The target is phosphoglycerate mutase from Pseudomonas, or possibly one domain of it, and the binder is a nanobody. Here is the target chain: MPTRLSFISHARTEAQRQGRFALDEPPEPKSLEKAALIASALKKPVRILCAPEARTLQTAHALGGEIEIIPELEDYDAGDWKGHSLADLQQNIPQALAEWINSPDKAPHGGETVNELCVRVGTWLDSFREEGHFAVVTHPFVIRAAILHALQASTASFNLIDIEPLAIVDLRFNERWRLRF

The site to cover mixes greasy and charged surface. The target's I67 and I69 lie on a strand with E68 between them, A54, L57, Q58 and H61 sit on a helix, and the surrounding loops bring D24, E25, P26, P52, E53, P71 and E74. What should a nanobody place against each part?

We begin from this nanobody, numbered straight along its chain: EVQLVESGGGLVQPGGSLRLSCAASGFTSDLPAAAWFRQAPGKEREGVSGISLEFGATYYADSVKGRFTISSDNAKNTVYLQMNSLRPEDTAVYYCARLRDYGSAGRKPESWDYWGKGTLVTVSS

Predicted structure:
Amino acid sequence: MPTRLSFISHARTEAQRQGRFALDEPPEPKSLEKAALIASALKKPVRILCAPEARTLQTAHALGGEIEIIPELEDYDAGDWKGHSLADLQQNIPQALAEWINSPDKAPHGGETVNELCVRVGTWLDSFREEGHFAVVTHPFVIRAAILHALQASTASFNLIDIEPLAIVDLRFNERWRLRF
Amino acid sequence: EVQLVESGGGLVQPGGSLRLSCAASGFTSDLPAAAWFRQAPGKEREGVSGISLEFGATYYADSVKGRFTISSDNAKNTVYLQMNSLRPEDTAVYYCARLRDYGSAGRKPESWDYWGKGTLVTVSS
């Protein structure tokens, strides 16, 4: 039986609403209500793999089922930029922001590079050996990395992928990972 | 103020079982993540298992999956590690830990806020 991972982006946070790099905060209550509706629309999978942050755990809890924490799915480490808006970074440190956007091997914020994130996520995907259908509750940046890995795409495309709260991205394994709409 | 006290370690033969307990005292309502780590002589401390106390979500290292079970009794403020089918490689000092907030509950020891003093588990014939 082939492997199917339904990646689910966590419910909306205040940081996302404000265009800020992620903070350790819970999702908005209205967005968690939408997550519960997604659970009723899912036809069979109740095996949930979840990133360790509160925003993902609360989203996974709203889906229901048994939750397994997968540390490798934790959010991108944005270092000193956590909680700062892109608008503020563009105004105050435009050269550093441009470096980050254009150089996936650089981390001016002191955290992870985009390349490091993509390696971490791709390594996890390639090590995954369980068959069946799993819900994978994680973060927009992690889902971008998963898509790039499945497509064998350049990490330079990282910032061309937008993942909305509660978006579902389906990856299926048959000799290799495939993105499925 | 927050104190974590492990118990239940000891000497056991291969294939045997032990149950570790970690009793917490002090103010712990903002410490929703708990974990067990272990450190064998000459090795780095490594994550064994973790649990979200609020949601019951669990983590197990590959080396212990299927043999160890983490659980909690929130009324007693205690976290347990049931260790079955013990192997000599499981010999280590076992530490419990708690983390403020849900934050990064990763495997890295330096991310954890509070630690017990450890309990020794020896698996030997």
């Amino acid at each position: 039986m082939p492997t199917r991972l339904s990646f689910i982006s966590h419910a909306r946070t205040e940081a996302q609403r404000q265009g800020r790099f992620a903070l350790d905060e819970p999702p908005e209550p209205k967005s968690l209500e939408k997550a519960a509706l997604i659970a009723s629309a899912l036809k069979k999978p109740v095996r949930i793999l979840c990133a360790p942050e509160a925003r993902t755990l609360q989203t996974a809890h709203a889906l229901g089922g048994e939750i397994e924490i997968i540390p490798e799915l934790e959010d991108y480490d944005a270092g000193d930029w956590k909680g700062h808006s892109l608008a503020d970074l563009q105004q105050n440190i435009p050269q550093a922001l441009a470096e980050w956007i254009n150089s996936p091997d650089k981390a001016p914020h002191g955290g992870e590079t985009v390349n490091e994130l993509c390696v971490r996520v791709g390594t996890w995907l390639d090590s995954f050996r369980e068959e069946g259908h799993f819900a994978v509750v994680t973060h927009p940046f992690v889902i971008r990395a998963a898509i790039l890995h499945a497509l064998q795409a350049s990490t330079a495309s990282f910032n061309l992928i937008d993942i909305e709260p509660l978006a579902i991205v389906d990856l299926r394994f048959n000799e290799r990972w495939r993105l499925r709409f | 103020e927050v104190q974590l006290v492990e118990s239940g370690g000891g000497l056991v033969q291969p294939g045997g079982s032990l149950r570790l307990s970690c009793a917490a005292s002090g103010f712990t309502s903002d410490l929703p993540a708990a974990a067990w780590f272990r450190q064998a002589p000459g090795k780095e401390r490594e994550g064994v298992s973790g649990i979200s106390l609020e949601f019951g979500a669990t983590y197990y290292a590959d080396s212990v999956k299927g043999r160890f079970t983490i659980s909690s009794d929130n009324a007693k403020n205690t976290v347990y590690l049931q260790m079955n089918s013990l192997r000599p490689e499981d010999t280590a000092v076992y530490y419990c830990a708690r983390l403020r907030d849900y934050g990064s509950a990763g495997r890295k020891p330096e991310s954890w806020d509070y630690w017990g003093k450890g309990t020794l588990v020896t698996v030997s014939s």

Every structure here is modelled, and every change in binding is a computed estimate, not a measurement. Each round edits the best design so far, and a variant replaces it only if it is predicted to bind better.

Start in CDR2, the binder's second loop. Its A57 rests on the target's I67 and I69. In CDR3, its R107 lies against the target's P71 and forms a salt bridge with E72. The first round makes two edits, A57F and R107K. Keep or toss, binding-wise? Toss; predicted binding worsens greatly. The model finds no reliable placement for either new side chain. Phenylalanine is much bigger than alanine, so crowding is a plausible cause, but the paired edits can't be separated.

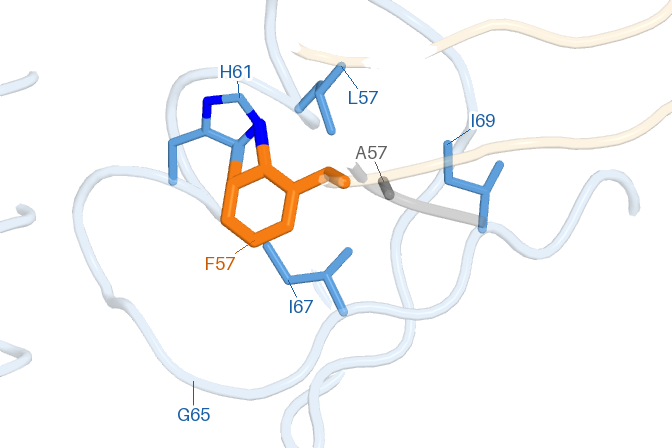
A57F in close-up, with the old side chain gray, the new one orange, and the target's L57, H61, G65, I67 and I69 blue. These views use one predicted model apiece and draw its polar contacts as dashes; a bond that most other predictions lack is treated as absent in the text.

Two positions along, the binder's Y59 leans on the target's I69 and P71. Now make one edit, Y59M. Is the Y59M variant a stronger binder? No, it's predicted to be a weaker one, and the original stays. M59 has no dependable modelled position, so its contacts are unknown. Methionine is greasy but lacks an aromatic ring, which may be what this patch misses.

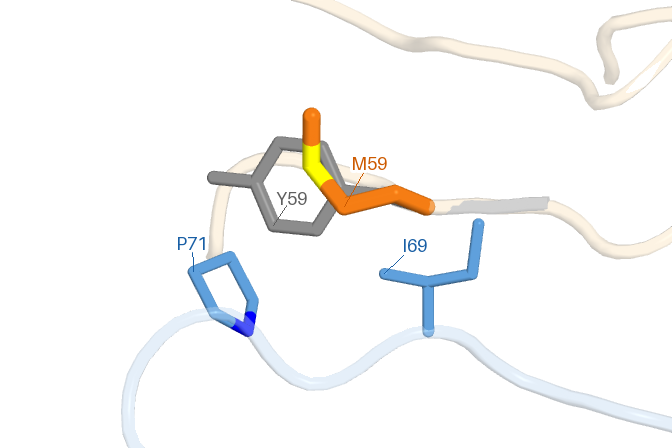
Y59M beside the target's I69 and P71.

The binder's F55, also in CDR2, covers the target's L57, Q58 and H61. G103, in CDR3, only grazes D24, P52 and E53. The next round pairs F55M with G103R. Does the pair give this binder better affinity for the target than the best design so far has? No, much poorer affinity is predicted. Neither new residue is placed with confidence. Losing the ring at 55 may hurt, and so may a bulky arginine at 103; the round can't say which.

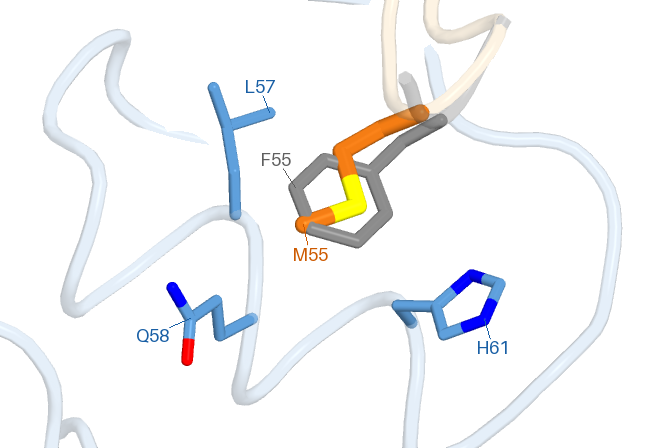
F55M beside the target's L57, Q58 and H61.

Look next at the binder's D101 in CDR3, an acid sitting close to another acid, the target's D24. Nearby L99 has no steady target contact. The edits are L99I and D101L. Keep or toss? Keep; binding is predicted to improve, and both edits carry forward. Neither new residue steadily touches the target, but the binder's Y102 now reaches E25 and P26, and its S104 meets E53. T58 loses its backbone hydrogen bond with I67. Relief of charge repulsion is a likely reason, though L99I came along too.

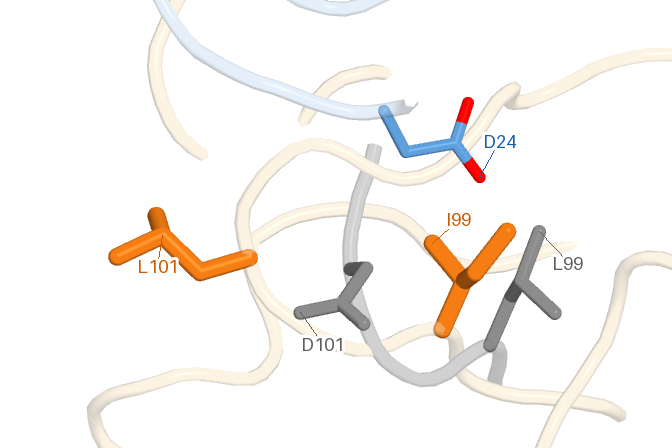
D101L and L99I, with the target's D24.

Return to CDR2, where the binder's A57 still rests on the target's I67 and I69, and Y59 on I69 and P71. This round edits both: A57K and Y59M. Is this variant a stronger binder? No, the prediction is a far weaker one. The new side chains have no trustworthy positions. A charged lysine probably suits two isoleucines poorly, and Y59M already looked unfavorable alone.

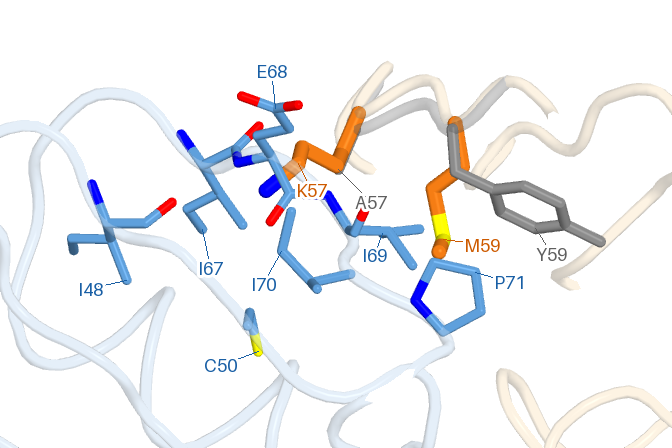
A57K and Y59M laid onto the earlier design's pose, near the target's I48, C50, I67, E68, I69, I70 and P71.

The binder's Y102 now touches the target's D24, E25, P26 and A54, while S52 in CDR2 makes only marginal contact with I69. Suppose the edits are S52G and Y102F. Would affinity for the target be better than in the best design so far? No, it is predicted to be much poorer. The new contacts can't be read reliably. Y102F removes only a hydroxyl, so that polar group may matter beside the acids, but S52G could share the blame.

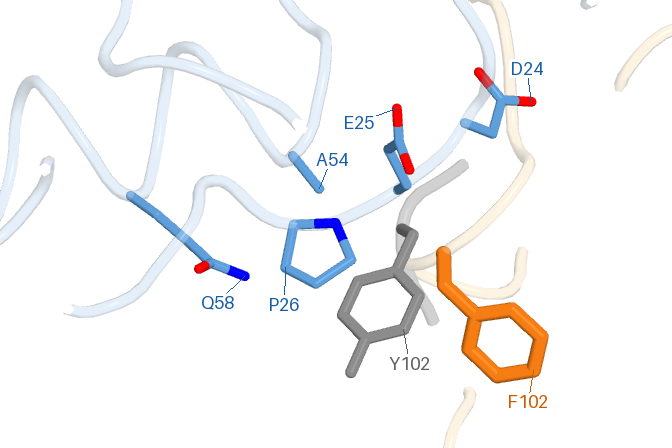
Y102F laid onto the earlier design's pose, near the target's D24, E25, P26, A54 and Q58.

What about a still larger ring at 57? The binder's A57 sits on the target's I67 and I69, and G103 lightly meets D24, P52, E53 and A54. The edits are A57W and G103A. Keep or toss? Toss; the model expects much worse binding. It gives no reliable view of either replacement. Tryptophan's bulk may be too much for alanine's place, though G103A changed as well.

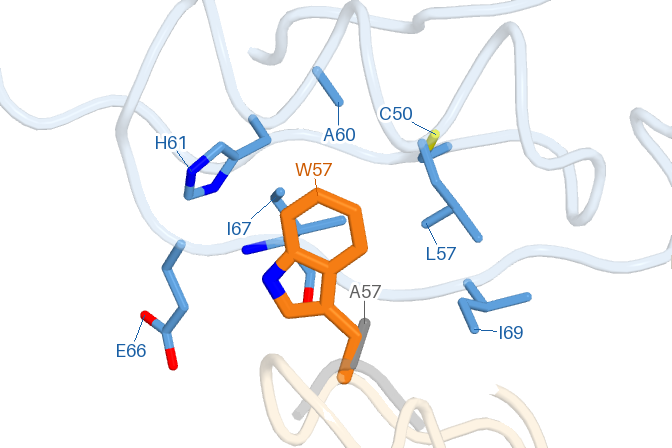
A57W laid onto the earlier design's pose, near the target's C50, L57, A60, H61, E66, I67 and I69.

Now the binder's R107 again, against the target's P71 and in a salt bridge with E72. The edits are R107S and, at a CDR3 position with no steady target contact, W112Y. Is the result a stronger binder? Yes, it is predicted to be stronger, so both edits are kept. S107 still touches P71, but the bridge to E72 is gone, as is one between the binder's K108 and the target's D77. Y112 touches nothing steadily. The contacts don't explain the gain.

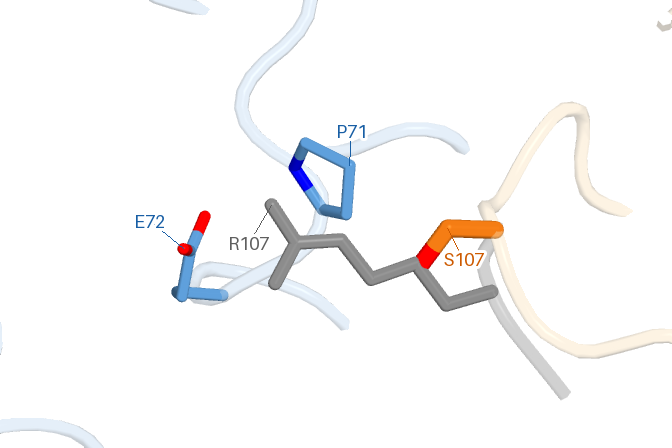
R107S beside the target's P71 and E72.

In the same loop, the binder's S104 lies against the target's E53. The single edit is S104D. Does it give better affinity for the target than the best design so far has? No, the prediction is much poorer affinity. D104 has no firm modelled position, but an acid placed near E53 would probably be repelled.

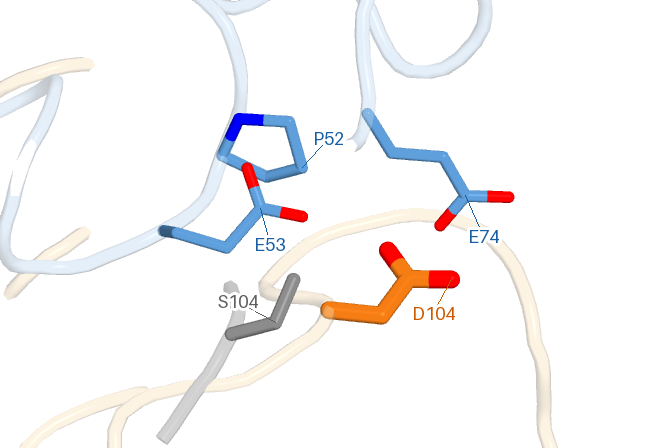
S104D near the target's P52, E53 and E74.

CDR1 has been quiet so far: the binder's P32 has no steady contact with the target. One edit, P32F, puts an aromatic ring there. Keep or toss? Keep; predicted binding improves, and F32 joins the design. It reaches the target's A54 and L57, and the binder's G103 gains a backbone hydrogen bond with A54. New greasy contact is the likely reason.

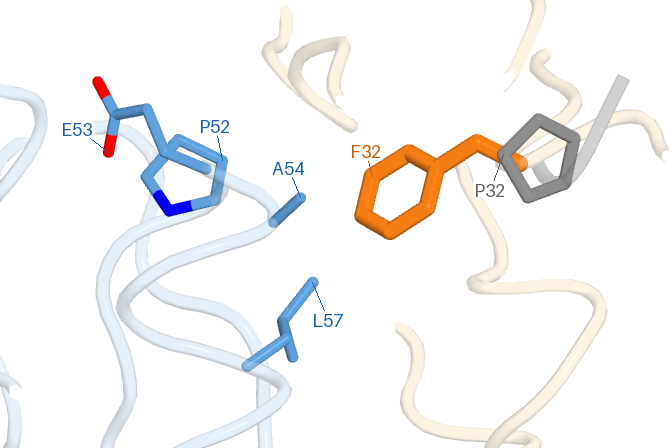
P32F near the target's P52, E53, A54 and L57.

That leaves the binder's G103 bonded through its backbone to the target's A54, next to Y102, which touches D24, E25 and P26. The edits are Y102L and G103T. Is this variant a stronger binder? No, a much weaker one is predicted. Neither new residue can be placed with confidence. Leucine offers neither a ring nor a hydroxyl, a possible reason, but G103T is tangled up in the result.

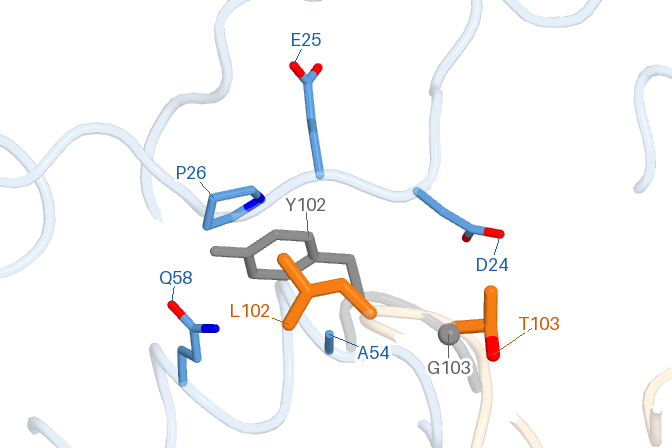
Y102L and G103T near the target's D24, E25, P26, A54 and Q58.

Here is a cleaner test of position 55, where the binder's F55 covers the target's L57, Q58 and H61. The only edit is F55T. Does it improve affinity over the best design so far? No, predicted affinity is much poorer. T55's contacts remain uncertain, but a small, partly polar side chain probably can't replace the greasy surface of phenylalanine.

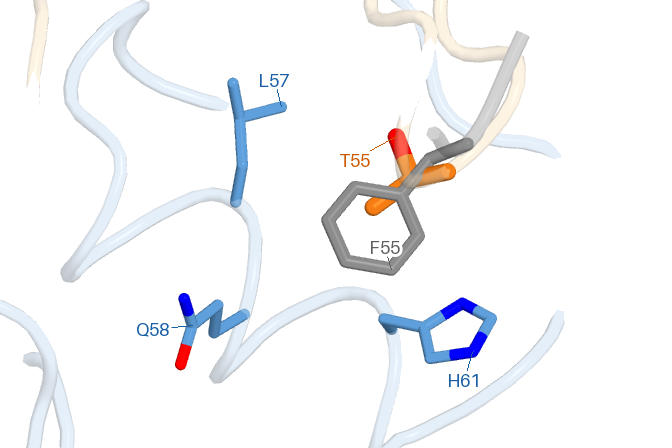
F55T beside the target's L57, Q58 and H61.

Both the binder's Y59 and its S107 touch the target's P71, and Y59 also touches I69. The edits are Y59R and S107G. Keep or toss? Toss; binding is predicted to be far worse. R59 still rests on I69 and P71, while G107 has no steady target contact. Arginine's charge may sit badly on this greasy patch, and glycine has no side chain to offer P71. The round doesn't divide the loss.

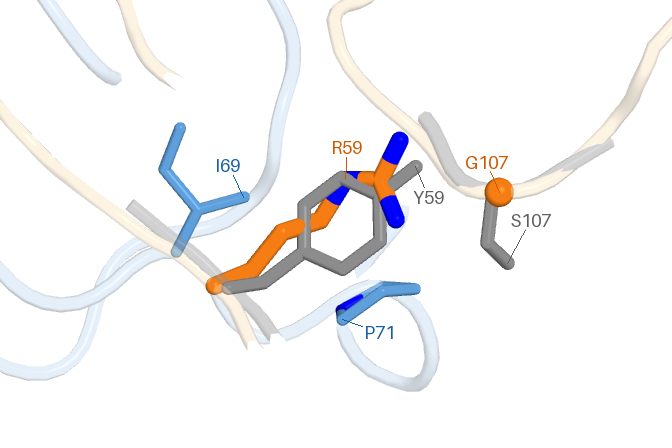
Y59R and S107G beside the target's I69 and P71.

The binder's G103 holds its backbone bond to the target's A54, and S107 touches P71. This time the edits are G103F and S107D. A stronger binder? No, the model predicts a much weaker one, without a confident position for either residue. A large ring in glycine's place could crowd the contact, and a new acid joins a site already rich in acids. Either may contribute.

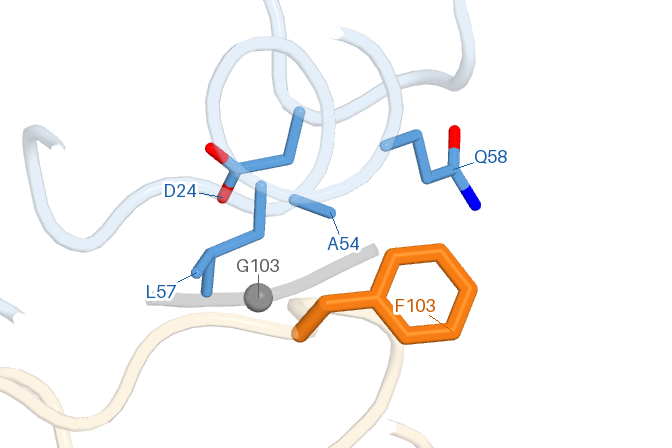
G103F laid onto the earlier design's pose, near the target's D24, A54, L57 and Q58.

Back to 101, where the binder's L101 has no steady target contact. The single edit, L101N, swaps a greasy side chain for a polar, uncharged one. Is affinity for the target better than in the best design so far? Yes, better affinity is predicted, and N101 stays. It doesn't steadily touch the target either, and the binder's Y102 even loses its contact with D24. The contacts leave this gain unexplained.

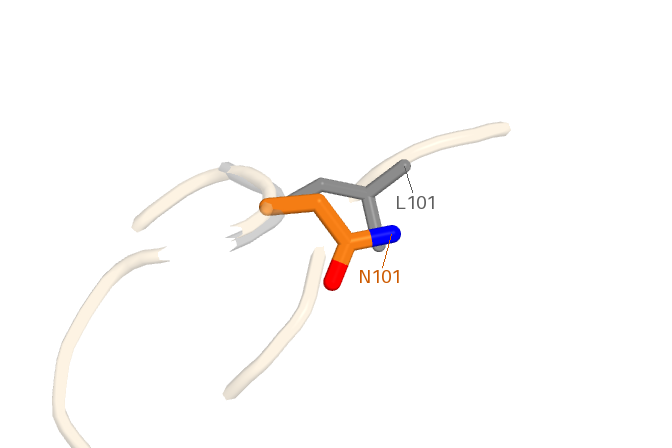
L101N, with no target residue close enough to be drawn.

The binder's F55 still covers the target's L57, Q58 and H61, and Y102 now meets E25, P26 and A54. The edits are F55W and Y102T. Keep or toss? Toss; predicted binding drops sharply. W55 keeps all three of the old contacts, but T102 touches only D24. Threonine is smaller and has no ring, which may explain the lost cover, though F55W isn't cleared.

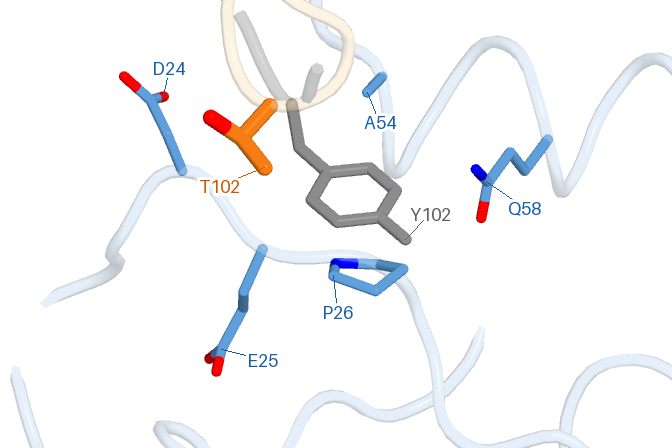
Y102T near the target's D24, E25, P26, A54 and Q58.

The binder's A105, in CDR3, makes a backbone hydrogen bond with the target's P52. One edit, A105L, enlarges its side chain. Is the variant a stronger binder? No, it is predicted to be far weaker. L105 keeps that bond and even adds contact with I69, yet the binder's S107 lets go of P71. The larger side chain may disturb the loop around it.

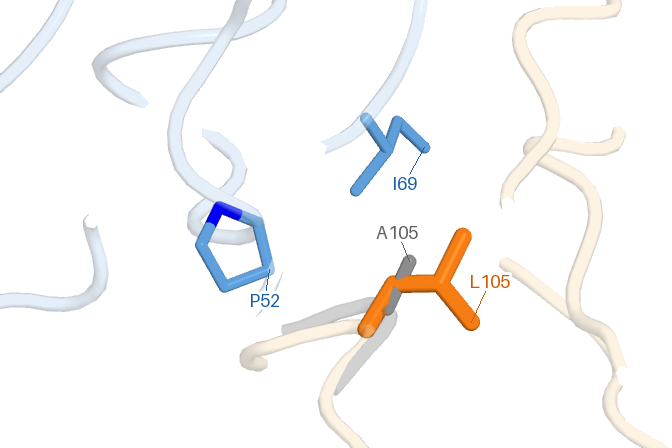
A105L beside the target's P52 and I69.

Would a ring do better there? The edits are A105Y and, in CDR2, T58L; the binder's T58 has a backbone hydrogen bond with the target's I69. Does the pair raise affinity above the best design so far? No, much poorer affinity is predicted. Both backbone bonds survive, and Y105 touches P52, L57 and I69. Elsewhere K65 bridges to E68, Y102 regains D24 and K108 reaches E74, but G103 loses its bond with A54. The added contacts don't explain the drop.

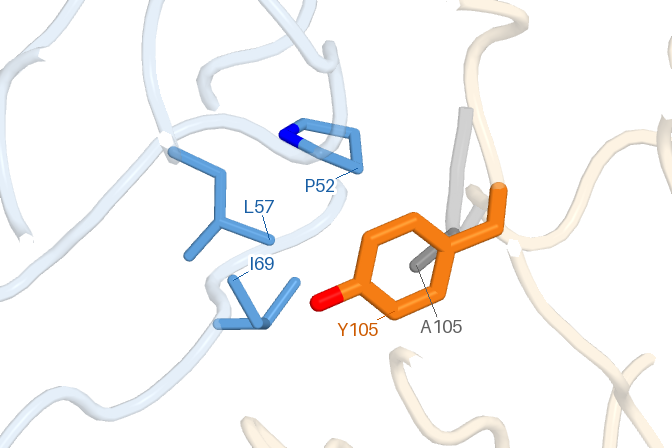
A105Y beside the target's P52, L57 and I69.

The best design overall is therefore the one that took on N101. It carries P32F, L99I, D101N, R107S and W112Y relative to the start, and is predicted to bind far better: EVQLVESGGGLVQPGGSLRLSCAASGFTSDLFAAAWFRQAPGKEREGVSGISLEFGATYYADSVKGRFTISSDNAKNTVYLQMNSLRPEDTAVYYCARIRNYGSAGSKPESYDYWGKGTLVTVSS

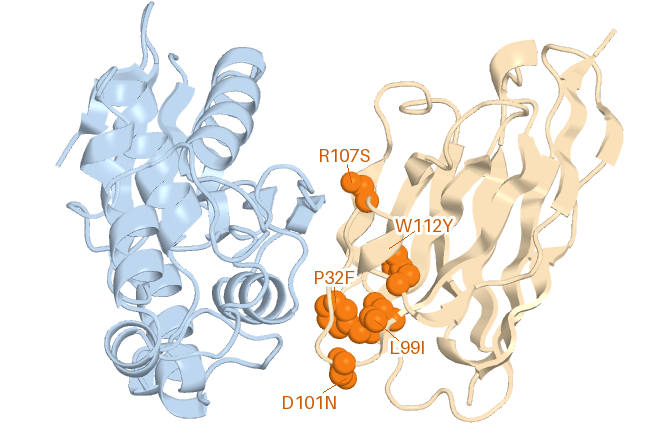
The whole final complex, target pale blue and binder pale orange, with the side chains that differ from the start as orange spheres.

So what does this target seem to want? On its helix, the predictions favor aromatic rings: the binder's F55 over L57, Q58 and H61, and F32 over A54 and L57. At 55, threonine alone was predicted to be much worse; methionine and tryptophan also fared badly, but each with a partner edit.

On the strand, they favor a small A57 against I67 and I69, with Y59 beside it on I69 and P71. Phenylalanine, lysine and tryptophan at 57 all came in losing pairs, so that lesson is suggestive. At 59, methionine lost by itself, and arginine lost in a pair.

Along the acidic loops, they favor keeping Y102, G103, S104 and A105. The tyrosine serves E25, P26 and A54, while G103 and A105 offer backbone bonds to A54 and P52. Every replacement at 102 and 103 lost, though always in company. S104D and A105L lost alone, a warning against an added acid near E53 and against bulk at 105. K108 adds a salt bridge with E74 in the final model.

At 101, moving from an acid to leucine and then to asparagine went with predicted gains, although L99I accompanied the first step. At 107, serine is favored over the original arginine, with W112Y sharing the credit; glycine and aspartate there lost in pairs.

The broadest caution is that more contacts need not mean better predicted binding: both larger side chains at 105 gained contacts and still fell far behind.